# Reshaping a nanobody interface against a ChsH2 OB-fold protein

The target is a ChsH2 C-terminal OB-fold domain-containing protein from Pseudoteredinibacter. The site consists mostly of strands and loops, with a short stretch of helix.

Target sequence: MVGQSINGHGPWAEYQQRLNAGQFCIQQGGNGDYFFYPRVNVPAQGGTDWQWVEASGRASIYSLSRIPQRPERGGDYYVAIVELAEGPRLMSQLRLNLDAQPQIGDSVLAIIEQKEDADALLVFQHGEVA

Starting nanobody (VHH) sequence: DVQLQESGGGSVQAGGSLTLSCTASGLISSSNTMGWYRQAPGKERELIATITSSGVAPYKDSVQGRFIITRDNTGDNTKSTVTLQMNRLKPEDTAVYYCNTYVMRGAKETWGQGTRVTVSS

In silico complex, binder last:
Amino acid sequence: MVGQSINGHGPWAEYQQRLNAGQFCIQQGGNGDYFFYPRVNVPAQGGTDWQWVEASGRASIYSLSRIPQRPERGGDYYVAIVELAEGPRLMSQLRLNLDAQPQIGDSVLAIIEQKEDADALLVFQHGEVA
Amino acid sequence: DVQLQESGGGSVQAGGSLTLSCTASGLISSSNTMGWYRQAPGKERELIATITSSGVAPYKDSVQGRFIITRDNTGDNTKSTVTLQMNRLKPEDTAVYYCNTYVMRGAKETWGQGTRVTVSS
Repeated sequence: MVGQSINGHGPWAEYQQRLNAGQFCIQQGGNGDYFFYPRVNVPAQGGTDWQWVEASGRASIYSLSRIPQRPERGGDYYVAIVELAEGPRLMSQLRLNLDAQPQIGDSVLAIIEQKEDADALLVFQHGEVA
Repeated sequence: DVQLQESGGGSVQAGGSLTLSCTASGLISSSNTMGWYRQAPGKERELIATITSSGVAPYKDSVQGRFIITRDNTGDNTKSTVTLQMNRLKPEDTAVYYCNTYVMRGAKETWGQGTRVTVSS
């Protein structure tokens, strides 16, 4: 699962600790580009010249798949690749409003779901348009 | 509850500048984001700029280089003011501009009432 942590070491663990505290953080390299999934080295450039930054949580649907699931387990759900306003793409489950028909290009917003005694989960909600 | 107060809209000729302001109060988390959306007549609302409490500010390509979003986080982010400096305005920038706040834990989104910007040719 993307975003799950393995104890308190390395960039994945730090990402998860921040997510558990209610912060969705991504990495920004010294060249100013943003990247996600957490890594030790800056993509393409290499090296460790990067910093954590808070992401806006605002994104759009890049690709979309419906996953069948039995009703007793919650019914069908959607998995998407979303593109963050900052540029990086990531895979996530979608949360839908009633009667939503998600489409590629639709706006979505990050949600941090926290269960007691469990790591927080990053998912995306199909965003409201007024 | 979060409350938003927007100002700064109006009419300007093409090539001109305007500054929009939005003050958010009652923020419940330091990990909030603020942003500006716009909705032109007959079009869907679109995100044009967003800014986090730490100052990260991605822009929509159509406004990159012309619009500047800045944020003043007085105190611990329980009250924040965001400004949108709009330069080299074009008739295509005519829209209602909406300030927005969002907090990811709890999925709490608040919208301003909108401020109209009209750019005449």

Residues are numbered sequentially along each chain, without an antibody numbering scheme. All structures here are predicted, and every binding outcome is computed from them rather than measured.

At the start, target Arg58 is surrounded by hydrogen-bonding partners from the binder: Thr33, Tyr37, Thr50 and Asn100. The binder's CDR2 loop lies along target residues Val53 to Ser56, while CDR3 meets target Leu109 to Ile112. Each mutant is made from, and compared with, the best binder so far, called the current lead.

## 1. p.Gly35Arg

Binder Gly35, in CDR1, only grazes target Arg58. With arginine in its place, predicted affinity is far lower, and the complex cannot be modelled reliably. A long, positive side chain probably both crowds and repels the target's arginine.

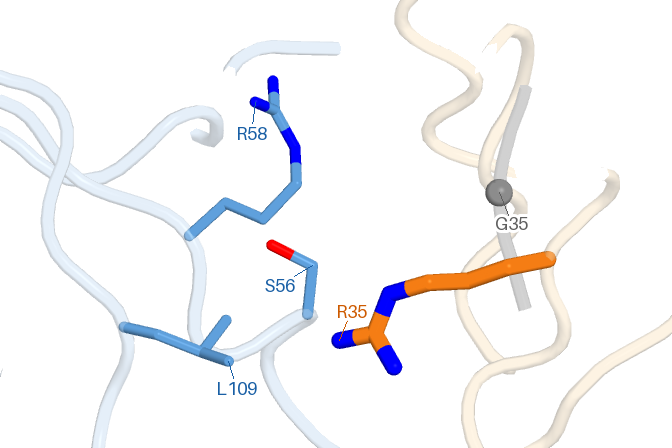
The p.Gly35Arg swap is shown with the old residue in gray, the new in orange, and target Ser56, Arg58 and Leu109 in blue. Here and below, any dashes link polar atoms that lie close in one sampled model; some don't hold up in repeat predictions, and the text doesn't count them.

## 2. p.Met104Asn

Asparagine replaces CDR3 Met104, which nestles against target Phe24, Gly57, Ala110 and Ile112 and shares a backbone hydrogen bond with Ile112. The mutant underperforms severely in silico, leaving its placement uncertain. A short, polar amide is presumably a poor filler for this largely hydrophobic patch.

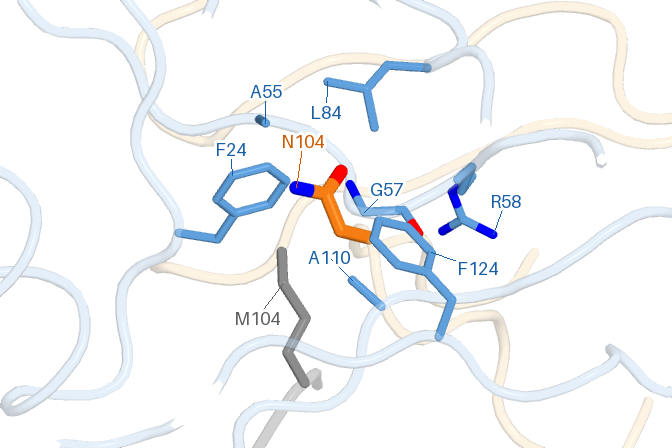
The p.Met104Asn swap is overlaid on the earlier pose, near target Phe24, Gly57 and Ala110.

## 3. p.Met104Lys and p.Ala107Gly

This mutant puts lysine at binder position 104, facing the same patch, and glycine in place of CDR3 Ala107, which rests on target Ile111. The pair is predicted to destabilize the complex greatly, and no dependable structure emerges. Burying a charge is a plausible cause, but this mutant cannot separate the two swaps.

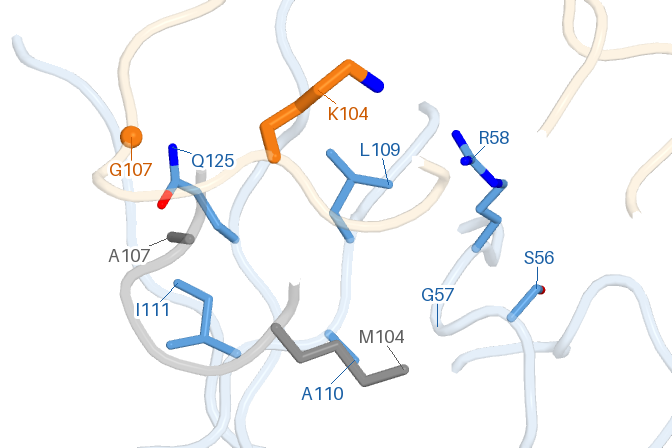
The p.Met104Lys and p.Ala107Gly swaps are overlaid on the earlier pose, near target Gly57, Ala110 and Ile111.

## 4. p.Gly35Ala

Binder Gly35, just within reach of target Arg58, now gains a methyl group. Predicted affinity is higher, and this mutant becomes the current lead.

Ala35 sits against target Arg58, although hydrogen bonds disappear from binder Ser31 to target Gln23 and from binder Arg105 to the target Asn20 backbone. The methyl group likely fills a gap too small for arginine.

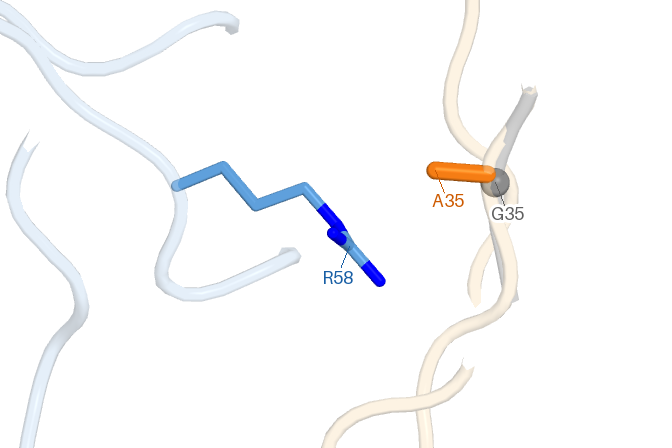
The p.Gly35Ala swap is shown beside target Arg58.

## 5. p.Glu109Ile

Isoleucine replaces CDR3 Glu109, which brushes target Leu109 and Val129. Predicted affinity is essentially unchanged, so the swap is not kept. Ile109 does settle against target Val129, but a hydrophobic contact so near the end of the target chain seems to add little.

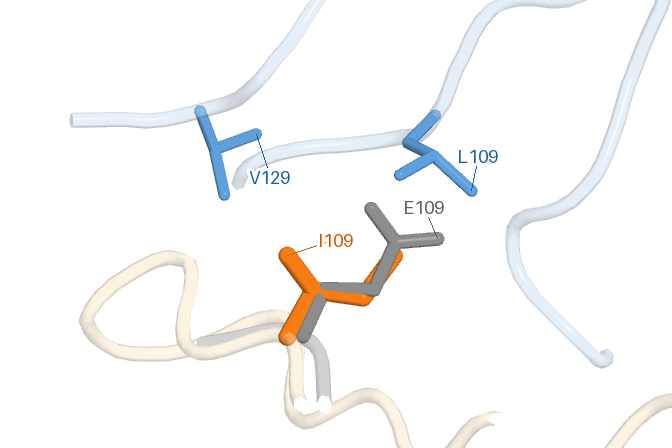
The p.Glu109Ile swap appears with target Leu109 and Val129.

## 6. p.Tyr102Ser

CDR3 Tyr102 lies against target Leu109 and Ala110 and hydrogen-bonds to the Ala110 backbone. Shortening it to serine sharply lowers predicted affinity, and the binding geometry becomes unclear. Serine retains a hydroxyl, but it lacks the ring's packing surface and probably cannot reach the same backbone.

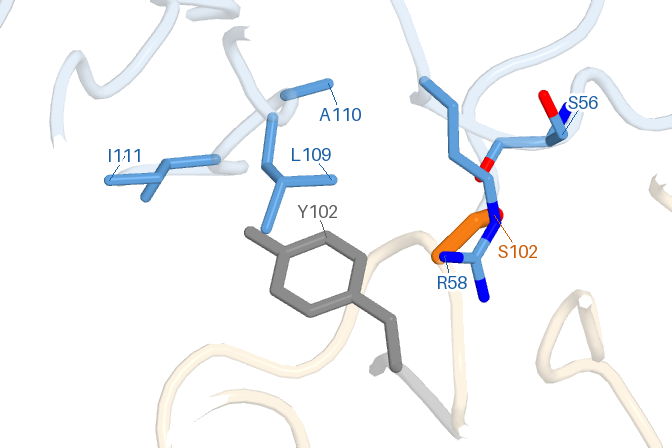
The p.Tyr102Ser swap is overlaid on the earlier pose, near target Leu109, Ala110 and Ile111.

## 7. p.Tyr102Lys

Lysine next replaces the binder's Tyr102 ring beside target Leu109 and Ala110. This mutant underperforms by a wide margin in silico and yields no trustworthy contacts. Length apparently cannot substitute for a flat ring, and a positive charge near target Arg58 may add a penalty.

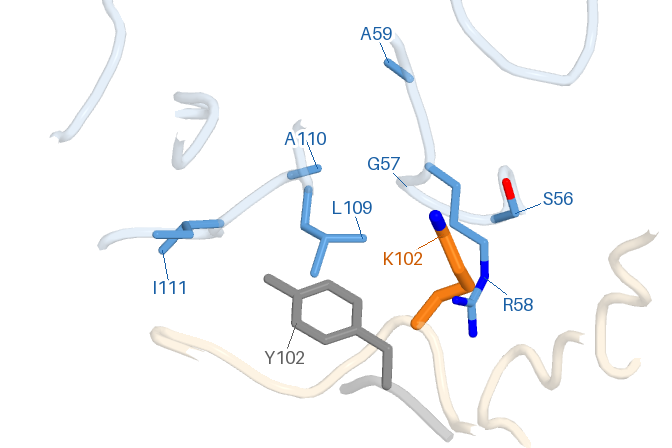
The p.Tyr102Lys swap is overlaid on the earlier pose, near target Arg58, Leu109 and Ala110.

## 8. p.Arg105Tyr

In the current lead, CDR3 Arg105 skims target Asn20, Ala21, Gly22, Ile112 and Gln114. A swap to tyrosine is predicted to destabilize the complex.

Tyr105 leans on target Gly22. Meanwhile, binder Tyr102 gains hydrogen bonds to the backbone of target Ser56 and Gly57, and trades packing against Ala110 for Gly57. That rearrangement may cost more than the new contacts return.

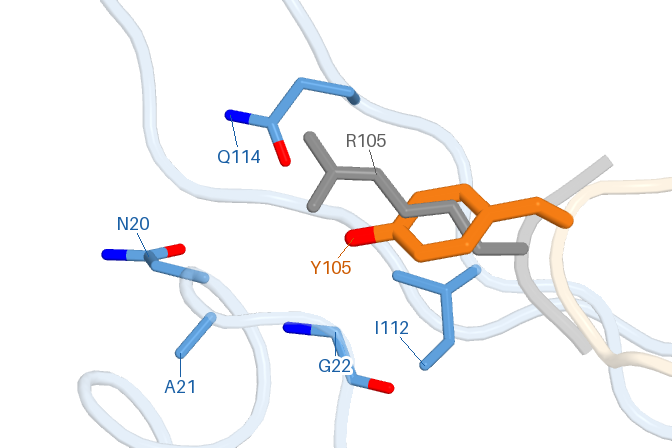
The p.Arg105Tyr swap is shown with target Asn20, Gly22 and Ile112.

## 9. p.Tyr102Arg

Arginine offers a planar, hydrogen-bonding group where binder Tyr102 meets target Leu109 and Ala110. Predicted affinity is much lower, with no well-defined arrangement of the chains. Taken with serine and lysine, this suggests that the position needs an uncharged aromatic ring, perhaps with its hydroxyl too.

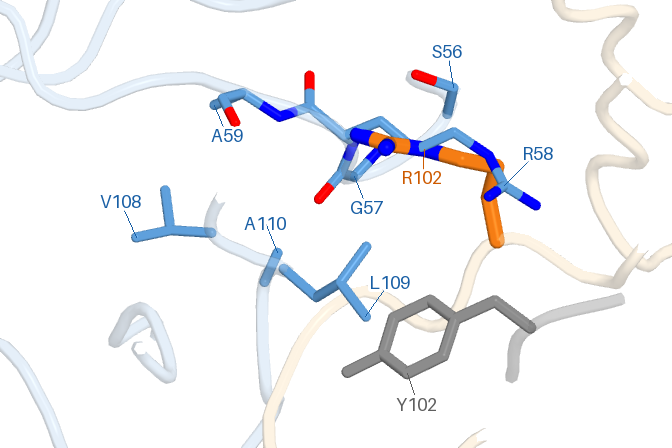
The p.Tyr102Arg swap is overlaid on the earlier pose, near target Arg58, Leu109 and Ala110.

## 10. p.Ala107Pro

Binder Ala107, in contact with target Ile111, becomes proline. The swap is predicted to destabilize the complex severely, and the nanobody cannot be placed with confidence. Proline restricts backbone rotation and removes an amide hydrogen, either of which could distort CDR3.

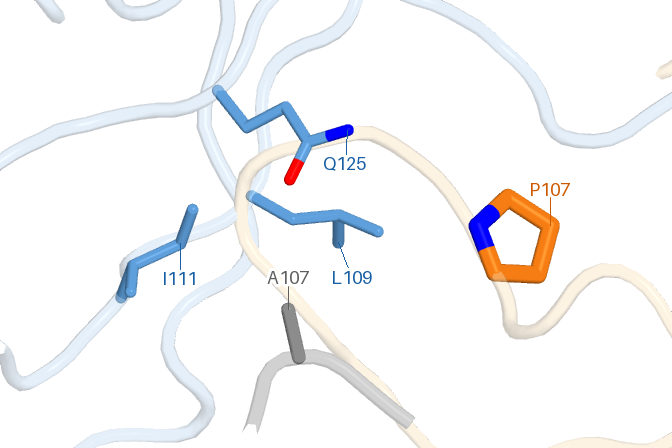
The p.Ala107Pro swap is overlaid on the earlier pose, near target Leu109, Ile111 and Gln125.

## 11. p.Ser54Ala and p.Met104Gln

Alanine replaces CDR2 Ser54, which lightly contacts target Glu54, and glutamine replaces binder Met104 in the patch around target Phe24. In silico, the mutant underperforms heavily and gives no reliable model. Neither swap is isolated, but every mutant with a polar residue at position 104 has fared similarly, pointing to lost hydrophobic packing.

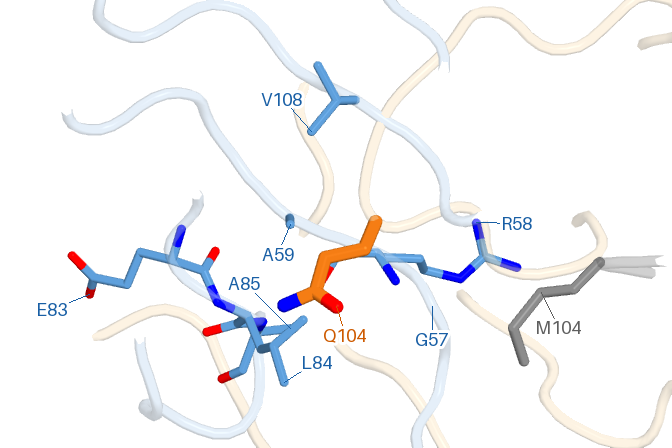
The p.Met104Gln swap is overlaid on the earlier pose, near target Gly57, Arg58 and Leu84.

## 12. p.Ala107Gly

This swap removes the methyl group of binder Ala107, the residue resting on target Ile111. The mutant outperforms the current lead in silico and replaces it, carrying Ala35 forward.

Gly107 makes only glancing contact with target Ile111, Gln125 and Val129, while binder Tyr102 gains a hydrogen bond to target Gln125. Backbone freedom may let CDR3 settle better, which would also fit the proline result. Lysine now looks the likelier cause of the loss in mutant 3.

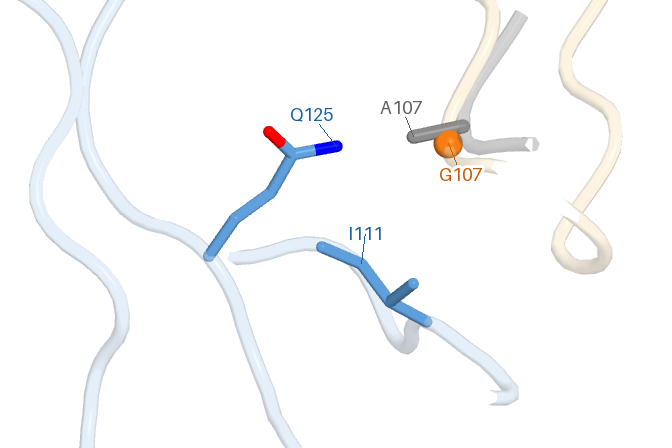
The p.Ala107Gly swap appears with target Ile111 and Gln125.

## 13. p.Thr52Ser

CDR2 Thr52, which sits against target Ser56, is trimmed to serine. Predicted affinity holds about level, and the current lead stays.

Ser52 contacts target Glu54 and hydrogen-bonds to its backbone, and binder Ser53 also bonds to that glutamate. The bond between binder Tyr102 and target Gln125 is lost, possibly cancelling these gains.

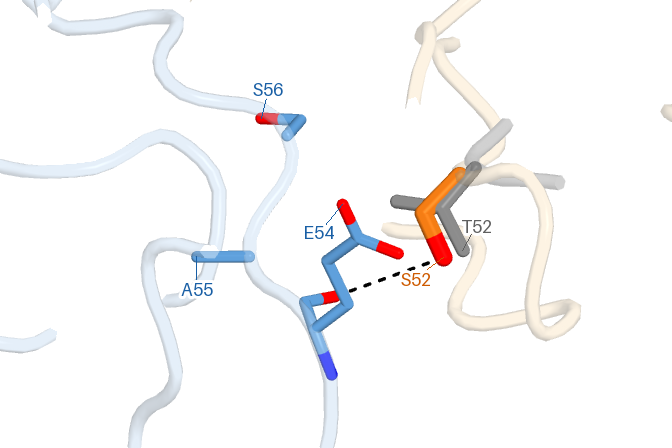
The p.Thr52Ser swap is shown with target Glu54, Ala55 and Ser56.

## 14. p.Thr33Ser and p.Arg105Gln

Serine replaces CDR1 Thr33, which touches target Ser56 and hydrogen-bonds to target Arg58 through both its backbone and its side chain. Glutamine replaces binder Arg105, now skimming target Gly22 and Ile112. The mutant roughly matches the current lead in silico and is not kept.

Ser33 preserves the threonine's contacts and adds a bond to the target Ser56 backbone, while Gln105 rests on target Gly22. Lost hydrogen bonds from binder Ser31 to target Glu54 and from binder Tyr102 to target Gln125 may offset this.

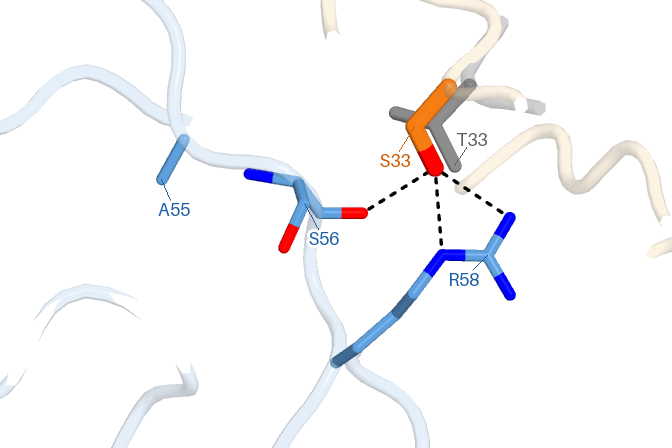
The p.Thr33Ser swap appears with target Ala55, Ser56 and Arg58.

## 15. p.Thr50Trp

CDR2 Thr50 fits against target Ser56 and Arg58 and hydrogen-bonds to the latter. With tryptophan here, predicted affinity is far lower.

Trp50 touches both residues and target Ala85, but lacks the hydrogen bond. Target Arg58 also loses its bond to the binder's Thr33 backbone and its packing with binder Ala35. Binder Pro58 parts from target Ala85, and binder Glu109 approaches the like-charged target Glu128. The bulky ring seems to wedge the Arg58 network apart.

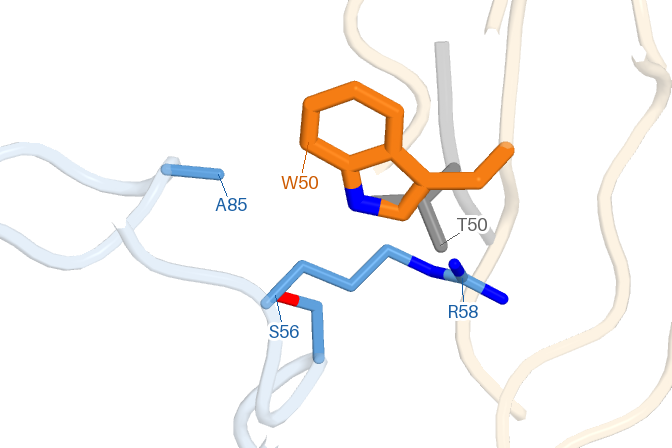
The p.Thr50Trp swap is shown with target Ser56, Arg58 and Ala85.

## 16. p.Pro58His

Histidine replaces CDR2 Pro58, which lies against target Ala85 and Glu86. The mutant underperforms in silico.

His58 keeps both contacts and hydrogen-bonds to the target Ala85 backbone, and binder Thr52 gains contact with target Glu54. However, binder Thr50 loses its bond and packing with target Arg58, and binder Ser31 its bond to target Glu54. These losses probably outweigh the gains.

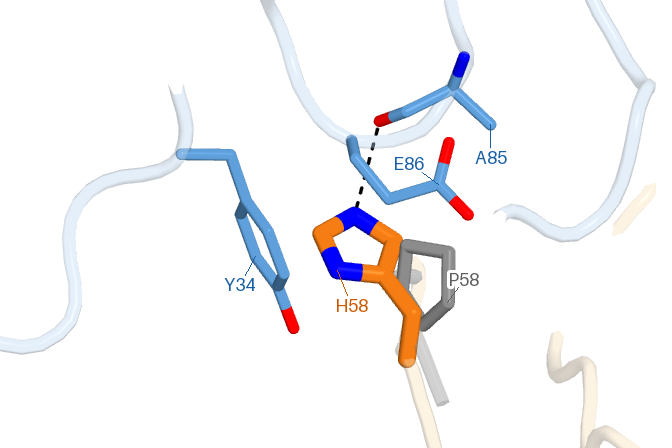
The p.Pro58His swap appears with target Tyr34, Ala85 and Glu86.

## 17. p.Thr33Ser and p.Thr52Ser

Binder Thr33 and Thr52 both touch target Ser56, and Thr33 also bonds to target Arg58. Changing both to serine is predicted to stabilize the complex, making this mutant the current lead.

Ser33 keeps its contacts and adds a hydrogen bond to the target Ser56 backbone. Binder Ser52 and Ser54 bond to the backbone of target Glu54, and binder Ser53 also bonds to that residue. Binder Ser54 meets target Val53, while binder Tyr102 loses its bond to target Gln125.

Neither swap brought a gain in mutant 13 or 14, so the benefit appears to belong to the pair, although p.Thr33Ser is never tested alone. Removing both methyl groups may let CDR1 and CDR2 sit closer to the target.

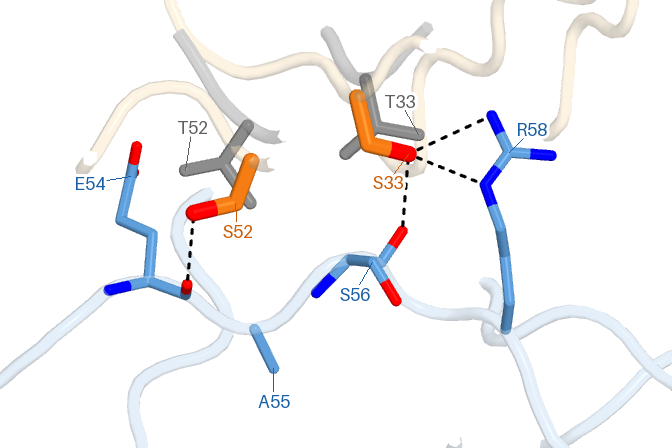
The p.Thr33Ser and p.Thr52Ser swaps are shown with target Glu54, Ser56 and Arg58.

## 18. p.Arg105Tyr

In this new background, tyrosine again replaces binder Arg105, which loosely contacts target Asn20 to Gly22, Ile112 and Gln114. Predicted affinity is much lower, and no convincing complex results. The ring may disturb CDR3 as in mutant 8, but the contacts do not explain why the penalty is larger.

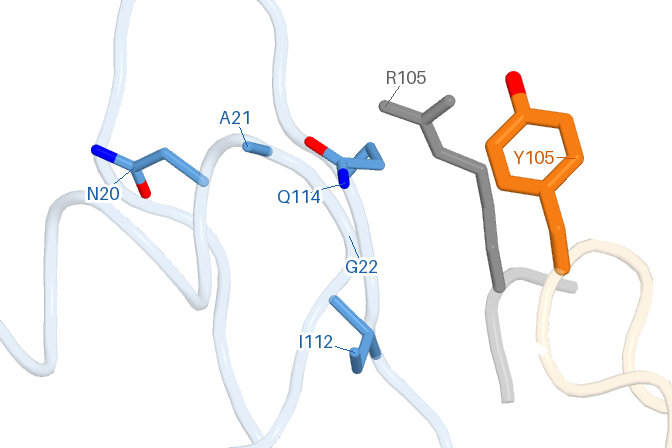
The p.Arg105Tyr swap is overlaid on the earlier pose, near target Asn20, Gly22 and Ile112.

## What this target wants from a binder

The best design is mutant 17, carrying p.Thr33Ser, p.Gly35Ala, p.Thr52Ser and p.Ala107Gly. It far outperforms the starting nanobody in silico, and its interface is modelled with confidence.

Final sequence: DVQLQESGGGSVQAGGSLTLSCTASGLISSSNSMAWYRQAPGKERELIATISSSGVAPYKDSVQGRFIITRDNTGDNTKSTVTLQMNRLKPEDTAVYYCNTYVMRGGKETWGQGTRVTVSS

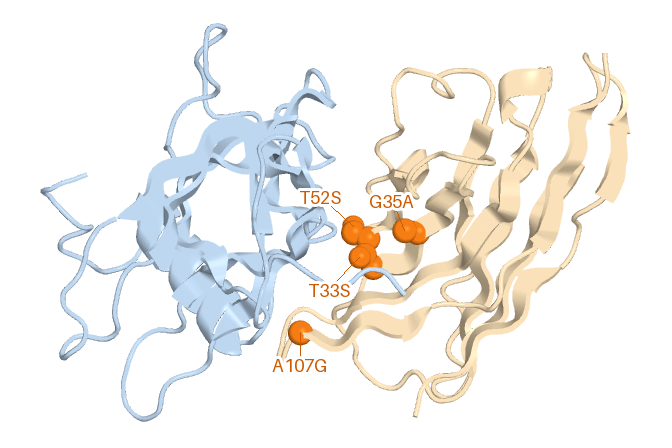
The whole final complex is shown with the target in pale blue, the binder in pale orange, and side chains that differ from the start as orange spheres.

The predictions favor a snug, uncharged cradle for target Arg58. Binder Ser33, Tyr37, Thr50 and Asn100 supply its hydrogen bonds, with Ala35 and Leu47 adding packing. Nearby, they favor small hydroxyl side chains, as binder serines 31, 52, 53 and 54 all engage target Glu54. Binder Val56 covers target Tyr34 and Val53, and binder Pro58 covers target Ala85 and Glu86.

In CDR3, the models prefer aromatic Tyr102 against target Leu109 and Ala110, hydrophobic Met104 in the patch around target Phe24 and Ile112, and flexible Gly107. Binder position 109 accepts either glutamate or isoleucine.

The predictions argue against bulk at binder positions 35 and 50, histidine at 58, small or positive residues at 102, polar residues at 104, tyrosine at 105 and proline at 107. They favor adjustments as small as a methyl group that leave the Arg58 cradle and the CDR3 anchors intact.